The target is the molybdopterin synthase sulfur carrier subunit.

Target sequence: MVKVEFLGPIGKADMELEVSSLKELKEVLKKDQELSSWLEDCAVAVNDTIVNSLEVALRSGDRVSLLPPVCGG

Starting nanobody, numbered sequentially along the chain: QWQLVESGGGLVQAGGSLRLSCTASGFTVKLRLNGWYRQTAGNEREWVAFIDIDGSTTYADSVKGRFTISRDNAKNTVYLQMNSLKPEDTAVYYCATIVLSPRTLRRYWGQGTPVTVSS

None of these binders has been made or assayed, so every structure and outcome is a prediction.

How does the starting design, the first baseline, respond to Leu33→Phe in CDR1 and Phe50→His in CDR2?

Result: The variant scores below the baseline. Binder residues Leu33 and Phe50 both rest against the target's Leu7 and Gly8, and Leu33 also reaches its Cys71. The variant has no reliable pose, so its contacts are unknown. Extra bulk at 33 or a more polar ring at 50 may suit this nonpolar patch poorly.

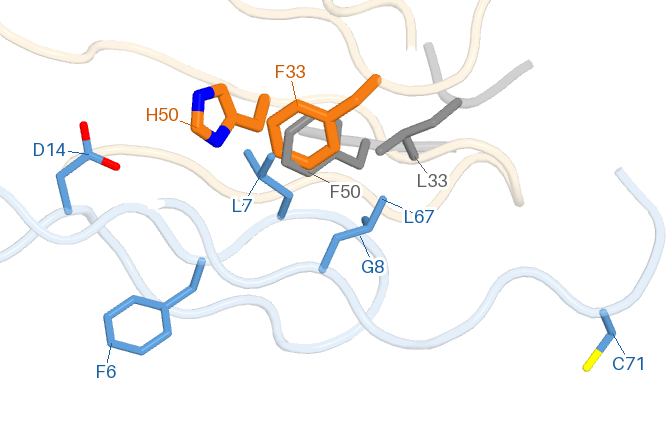
Leu33→Phe and Phe50→His near target Leu7, Gly8 and Cys71, with old side chains gray, new ones orange and target residues blue. Only one of the repeated predictions is pictured each time, with dashes for its possible hydrogen bonds; some don't hold up in repeat predictions, and the text doesn't count them.

What happens with Asp52→Tyr, Ser56→Thr and Thr58→Tyr, all in CDR2?

Result: This variant outperforms the baseline in silico and replaces it. Where Asp52 meets only the target's Val70, Tyr52 lies against its Pro9, Pro69 and Val70 and hydrogen-bonds to the Pro68 backbone. Tyr58 keeps the contact with target Pro9 but gives up Gly11 and a hydrogen bond to the Gly8 backbone. Neither residue at 56 makes a steady contact.

The pose also shifts: binder Leu105 gains target Leu7 and Ile50, while binder Glu44 loses its salt bridge to target Lys3. Aromatic rings fit well against prolines, which may explain the gain, though no single replacement can be credited.

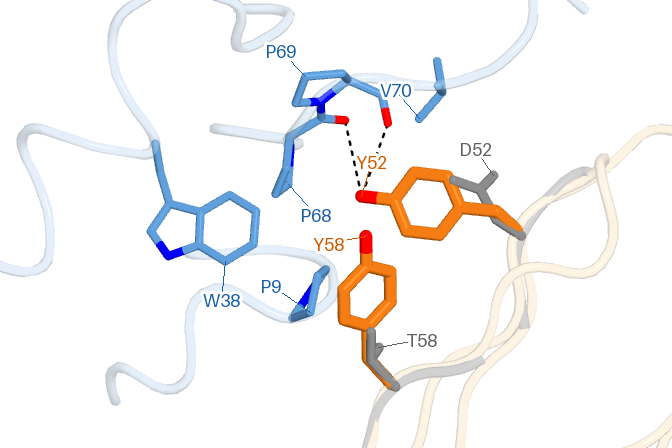
Asp52→Tyr and Thr58→Tyr near target Pro9, Pro68, Pro69 and Val70, with the old binder overlaid on the new pose.

What comes of pairing Phe50→Leu with Arg103→Lys in CDR3?

Result: The variant is far less likely to bind, by the model. In the baseline, Phe50 covers target Gly8, and Arg103 forms a backbone-to-backbone hydrogen bond with target Ile50. The variant cannot be placed with confidence. Lysine could make the same backbone bond, so the missing ring is the likelier cause.

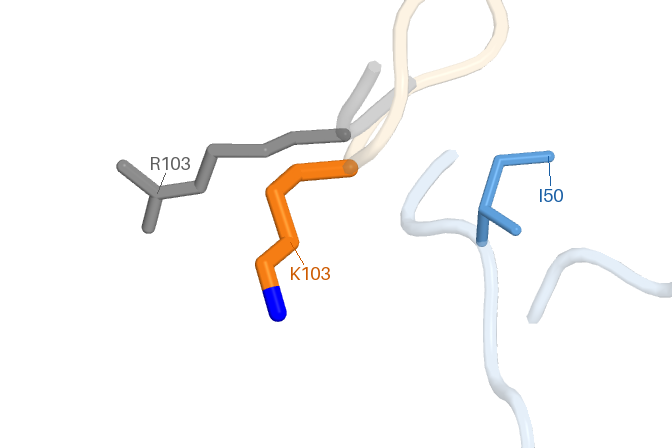
Arg103→Lys beside target Ile50.

How do Tyr52→Leu and Tyr58→Phe fare in CDR2?

Result: The pair scores far below the baseline. Both tyrosines touch target Pro9, and Tyr52 also bonds to the backbone of target Pro68. No dependable pose emerges afterward, perhaps because leucine offers neither a flat ring nor a hydroxyl, and phenylalanine lacks the hydroxyl too.

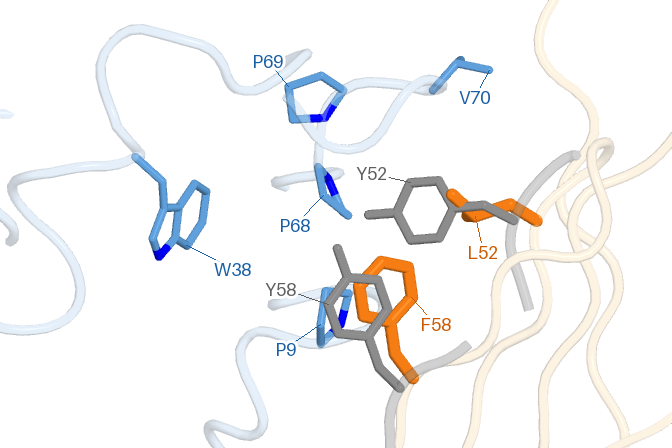
Tyr52→Leu and Tyr58→Phe near target Pro9, Trp38, Pro68, Pro69 and Val70.

What do Ser101→Met and Arg106→His do in CDR3?

Result: The variant underperforms in silico by a wide margin. Ser101 only grazes target Ile50, while Arg106 lies against target Asp48. The new contacts are uncertain, but a shorter, mostly neutral histidine may be a poorer partner for that acidic residue, and methionine may add awkward bulk.

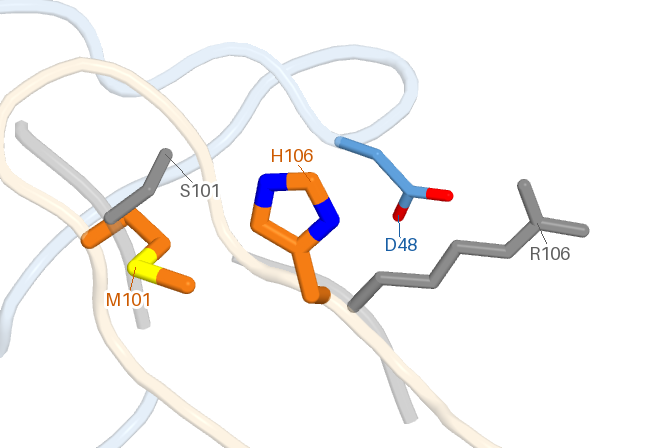
Arg106→His and Ser101→Met with target Asp48.

What if Phe50→Leu comes with Leu100→Thr in CDR3?

Result: The design scores far below the baseline. It loses the ring over target Gly8 and a leucine that brushes target Ile50 and Leu67, and its placement becomes unclear. Both replacements shrink the nonpolar surface, and either could be responsible.

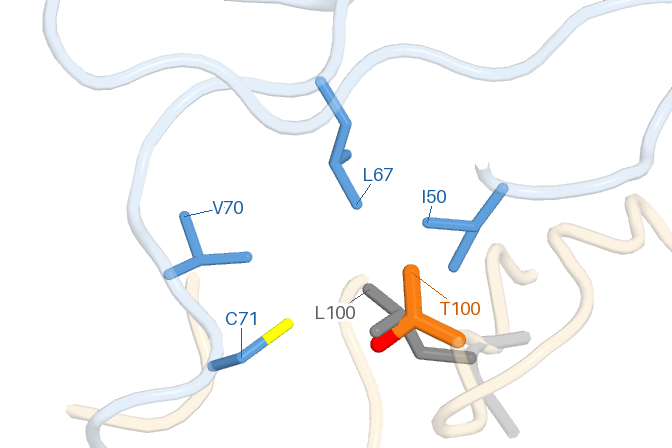
Leu100→Thr near target Ile50, Leu67, Val70 and Cys71.

How does CDR3 respond to Leu105→Pro and Arg107→Ser?

Result: By the model, this variant is much less likely to bind. Leu105 nestles among the target's Leu7, Ala45, Ile50 and Leu67, and its backbone bonds to that of target Asp48. Arg107 leans on target Leu7. No trustworthy pose remains, plausibly because proline constrains the backbone and cannot donate a hydrogen bond, while serine has little reach.

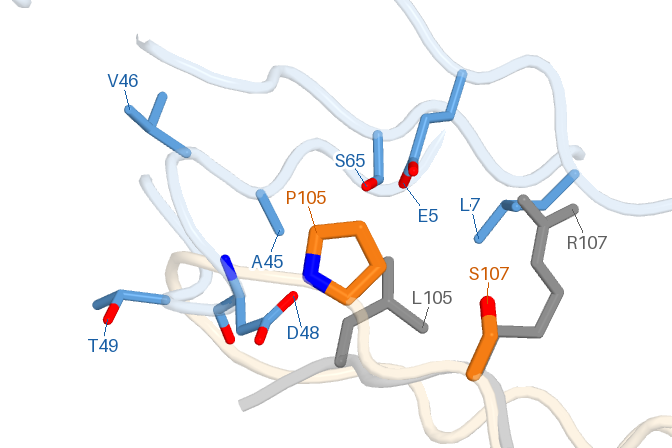
Leu105→Pro and Arg107→Ser, overlaid on the baseline pose, near target Leu7, Ala45 and Asp48.

What about Leu105→Lys and Arg107→Trp at the same positions?

Result: This pair also falls far below the baseline in its score. The variant has no settled pose, but in the baseline arrangement lysine would carry a charge into the target's nonpolar patch, and tryptophan might crowd target Leu7.

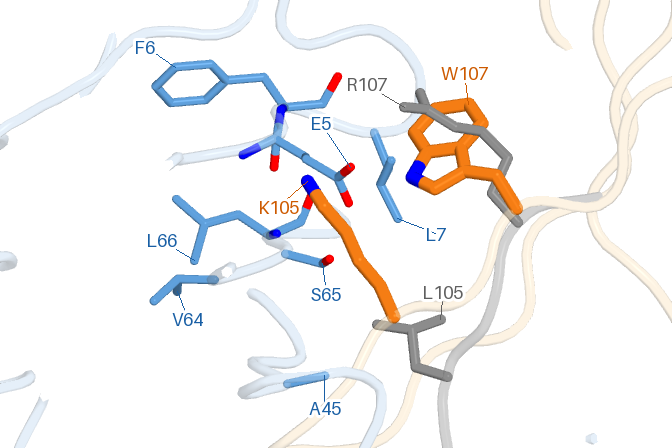
Leu105→Lys and Arg107→Trp, overlaid on the baseline pose, near target Glu5, Leu7, Ala45 and Ser65.

What follows from Tyr52→His and Tyr58→Ala in CDR2?

Result: The variant underperforms the baseline in silico. The tyrosines between them cover the target's Pro9, Pro69 and Val70, whereas the replacements cannot be reliably located. A smaller ring and a lone methyl group probably cover less of that surface.

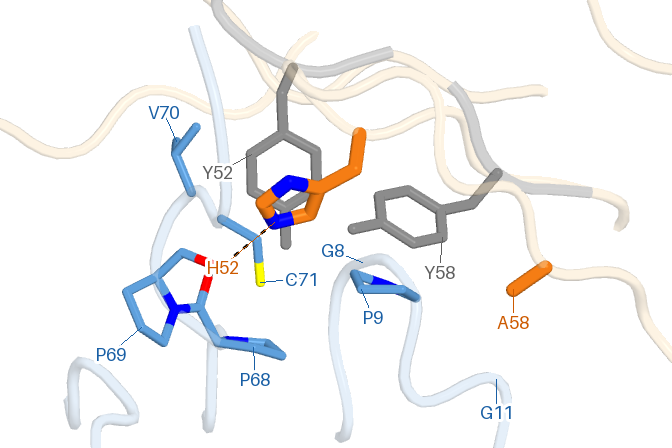
Tyr52→His and Tyr58→Ala near target Pro9, Pro68, Pro69 and Val70.

How do Phe50→Leu, Ile53→Phe and Tyr58→Asp work together in CDR2?

Result: The combination is far less likely to bind, by the model. Phe50 and Tyr58 sit against target Gly8 and Pro9 respectively, while Ile53 has no consistent partner. The new pose is unresolved. Removing two rings from this target loop and bringing in a charge may cost more than a ring at 53 can repay.

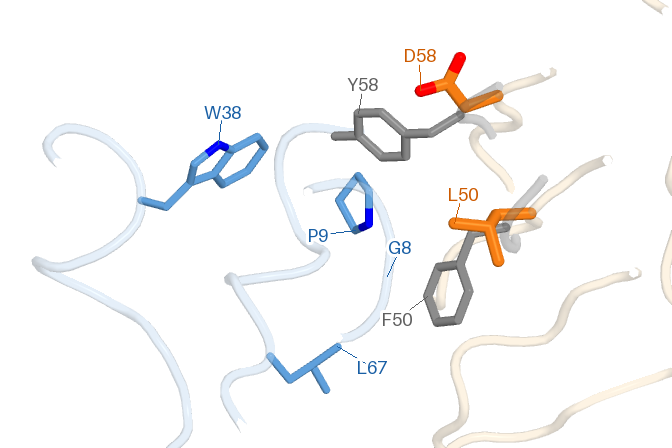
Tyr58→Asp and Phe50→Leu near target Gly8, Pro9, Trp38 and Leu67.

What is the effect of Arg103→Ile with Leu105→Lys in CDR3?

Result: The variant scores far below the baseline. The original residues make backbone bonds to target Ile50 and Asp48, and the variant yields no convincing pose. Both replacements could in principle keep those bonds, so suspicion falls on the charge in leucine's nonpolar site.

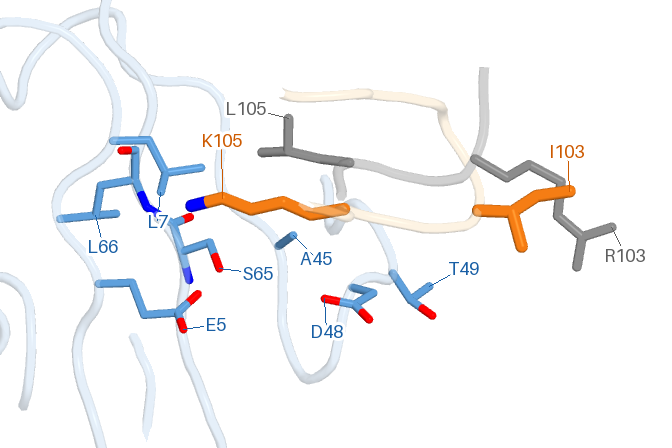
Leu105→Lys and Arg103→Ile, overlaid on the baseline pose, near target Leu7, Ala45 and Asp48.

How do Ile98→Leu and Arg103→Asn fare in the same loop?

Result: They underperform heavily in silico. Ile98 contacts target Leu7 and Leu67, and Arg103 bonds to target Ile50 through its backbone. With the variant's pose uncertain, the contacts do not explain so large a drop, though side-chain shape at 98 may matter.

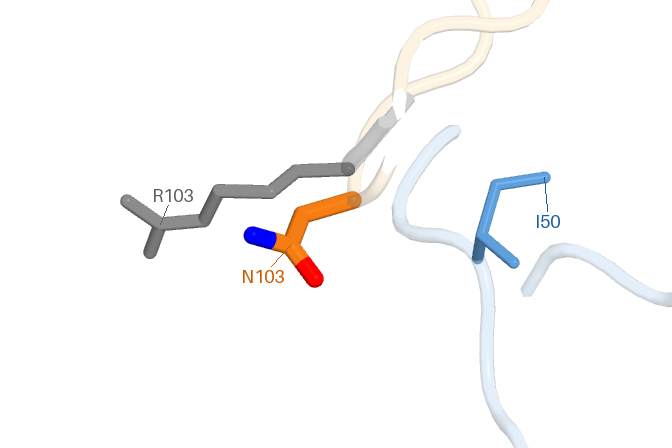
Arg103→Asn beside target Ile50.

What happens with Leu33→Asp in CDR1 and Asp54→Tyr in CDR2?

Result: The variant is more likely to bind, by the model, and becomes the baseline. Leu33 presses against target Leu67, which Asp33 only skims, and position 54 has no steady contact before or after. Elsewhere, binder Phe50 gains target Pro9 and binder Tyr58 gains target Trp38. The replaced residues' own contacts do not explain the improvement, which may be indirect.

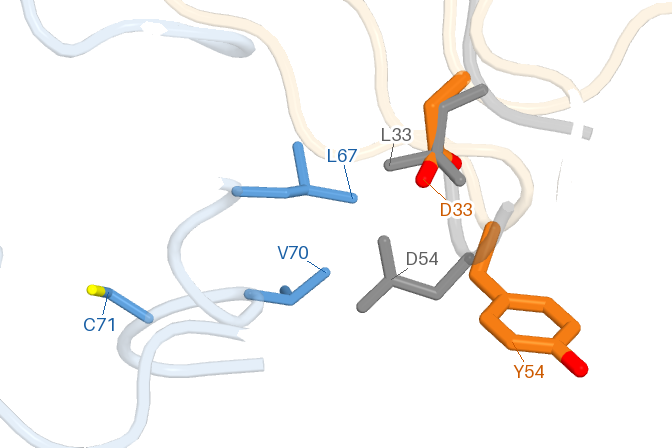
Leu33→Asp and Asp54→Tyr near target Leu67, Val70 and Cys71.

What do Phe50→Gln, Arg103→Ile and Arg107→Lys do across CDR2 and CDR3?

Result: Together they score far below the baseline. Phe50 now covers target Gly8 and Pro9. Arg107 lies along target Leu7, bonds to the target's Phe6 backbone and forms a salt bridge with its Asp14. The variant has no clear pose. Lysine keeps the charge but may not reproduce arginine's several interactions, and glutamine replaces a nonpolar ring with a polar amide.

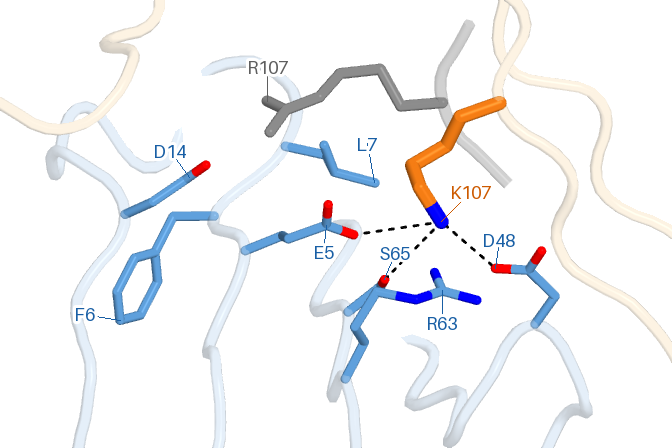
Arg107→Lys near target Phe6, Leu7 and Asp14.

How does CDR2 respond to Thr56→Leu and Tyr58→Trp?

Result: The variant underperforms greatly in silico. Thr56 lightly touches target Val70 and Cys71, while Leu56 holds no steady contact. Tyr58 meets target Pro9 and Trp38 and bonds to the Cys71 backbone, whereas Trp58 rests on target Gly8 and Pro9 without that bond. Binder Ile98 gains target Leu67, but binder Tyr52 loses its bond to target Pro68. The lost hydrogen bonds may account for the decline.

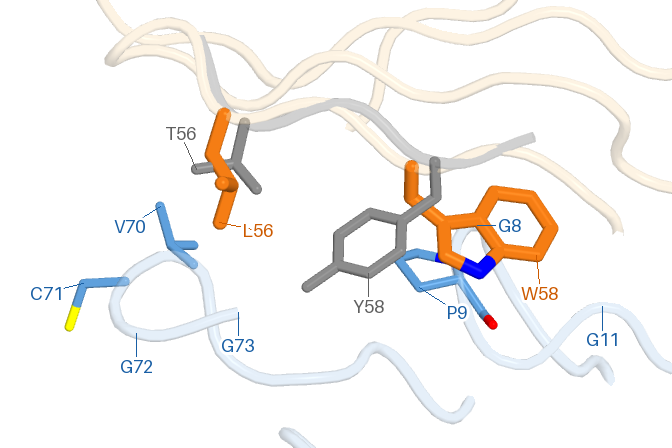
Tyr58→Trp and Thr56→Leu near target Gly8, Pro9, Val70 and Cys71.

What comes of Leu100→His and Thr104→Ile in CDR3?

Result: The variant scores above the baseline, and both replacements are carried forward. Leu100 grazes target Ile50, and His100 extends that light contact to target Ala43 and Leu67. Position 104 brushes target Asp48 and Ile50 either way, and the binder's framework Trp47 loses target Gly11. These small differences do not clearly explain the gain.

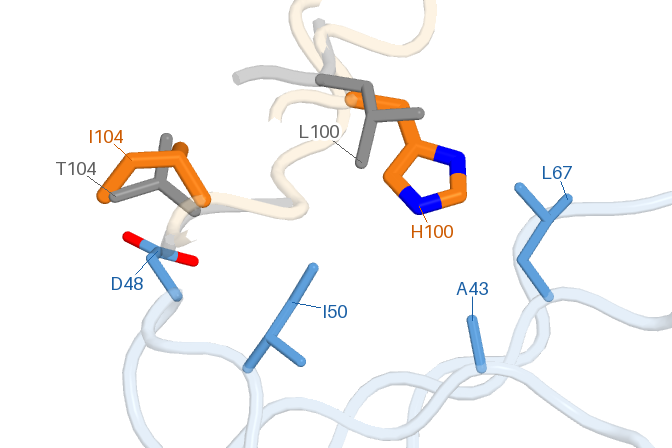
Leu100→His and Thr104→Ile near target Ala43, Asp48, Ile50 and Leu67.

What if CDR3 takes Pro102→Glu and Arg103→Ile?

Result: The variant scores about level with the baseline, which stays in place. Glu102, like proline, hardly meets target Ile50, and Ile103 keeps the backbone bond to it. That bond does not use the side chain, which may be why arginine is dispensable in this pairing.

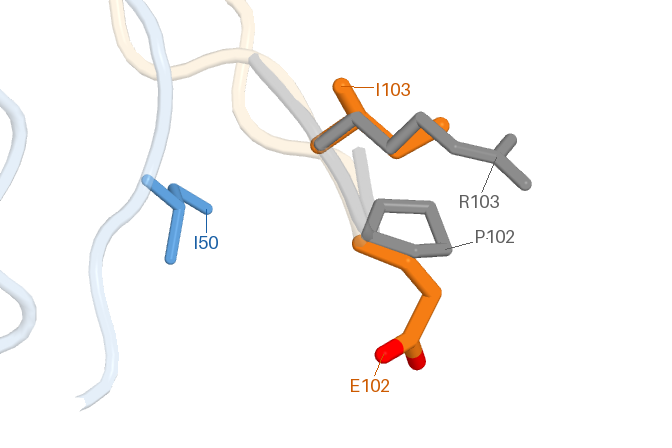
Arg103→Ile and Pro102→Glu beside target Ile50.

How do Tyr52→Trp in CDR2 and Ser101→Val and Leu105→Asn in CDR3 fare?

Result: By the model, the variant is far less likely to bind. Tyr52 now bonds to the backbone at target Pro68 and Pro69, and Ser101 just reaches target Ile50. Leu105 is surrounded by the target's Leu7, Ala43, Ala45, Ile50, Ser65 and Leu67. No reliable pose is found. Tryptophan's lack of a hydroxyl and asparagine's polarity in a largely nonpolar site are both plausible causes.

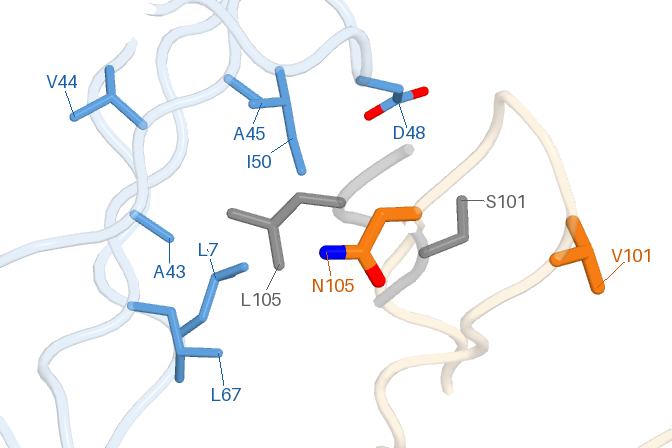
Leu105→Asn and Ser101→Val, overlaid on the baseline pose, near target Leu7, Ala45, Ile50 and Leu67.

What do Phe50→Leu and Arg103→Lys do on the present baseline?

Result: The pair scores far below it. Lys103 preserves the backbone bond to target Ile50, but where Phe50 sits firmly on target Gly8 and Pro9, Leu50 only skims them and neighboring Leu7. This points to the lost ring, although the two replacements are not tried separately.

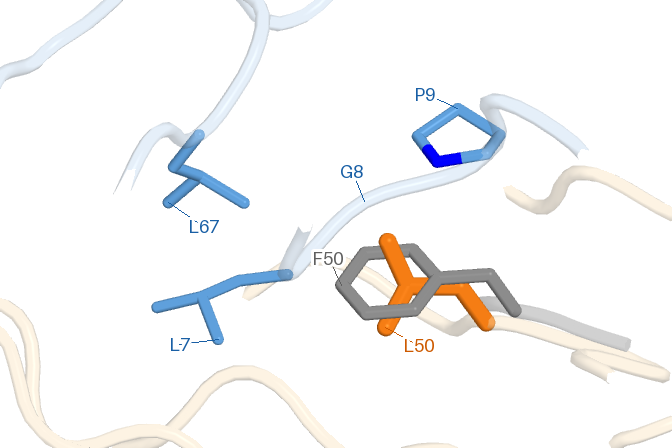
Phe50→Leu near target Leu7, Gly8, Pro9 and Leu67.

The best design overall carries Leu33→Asp, Asp52→Tyr, Asp54→Tyr, Ser56→Thr, Thr58→Tyr, Leu100→His and Thr104→Ile. It far outperforms the starting nanobody in silico, and its interface is predicted with moderate confidence.

Final sequence: QWQLVESGGGLVQAGGSLRLSCTASGFTVKLRDNGWYRQTAGNEREWVAFIYIYGTTYYADSVKGRFTISRDNAKNTVYLQMNSLKPEDTAVYYCATIVHSPRILRRYWGQGTPVTVSS

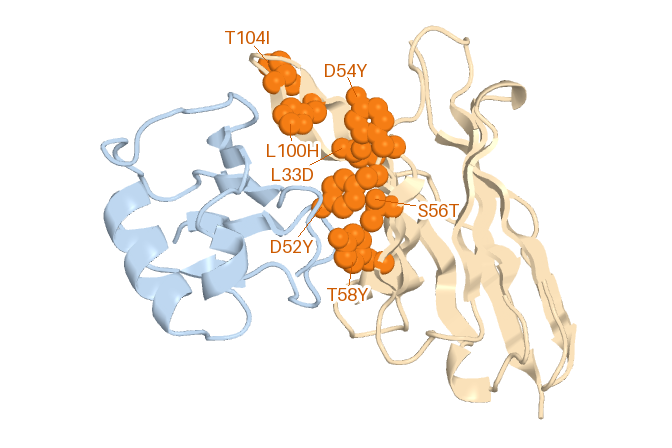
The final complex, with the target pale blue, the binder pale orange and side chains that differ from the start as orange spheres.

The predictions favor a binder that combines aromatic contacts from CDR2 with nonpolar packing and backbone pairing from CDR3. Because replacements always come in groups, the preference at each position is an inference.

In CDR2, they favor Phe50 over the target's Gly8 and Pro9, and tyrosines at 52 and 58 that rest on target prolines and bond to the target backbone at Pro68, Pro69 and Cys71. Binder Trp47 and Thr56 add contacts with target Pro9 and Val70 respectively.

In CDR3, they favor a nonpolar Leu105 among the target's Leu7, Ala45, Ile50 and Leu67, with binder Ile98 also against Leu7. Binder positions 103 and 105 pair their backbones with target Ile50 and Asp48, and 103 can accept isoleucine, at least beside Glu102. Arginines at 106 and 107 supply salt bridges to target Asp48 and Asp14.

The changes to avoid are those found in variants predicted to do worse: a polar residue, a charge or proline at 105, loss of the phenyl ring at 50, and exchange of the tyrosines at 52 and 58 or the arginines at 106 and 107, even for similar side chains.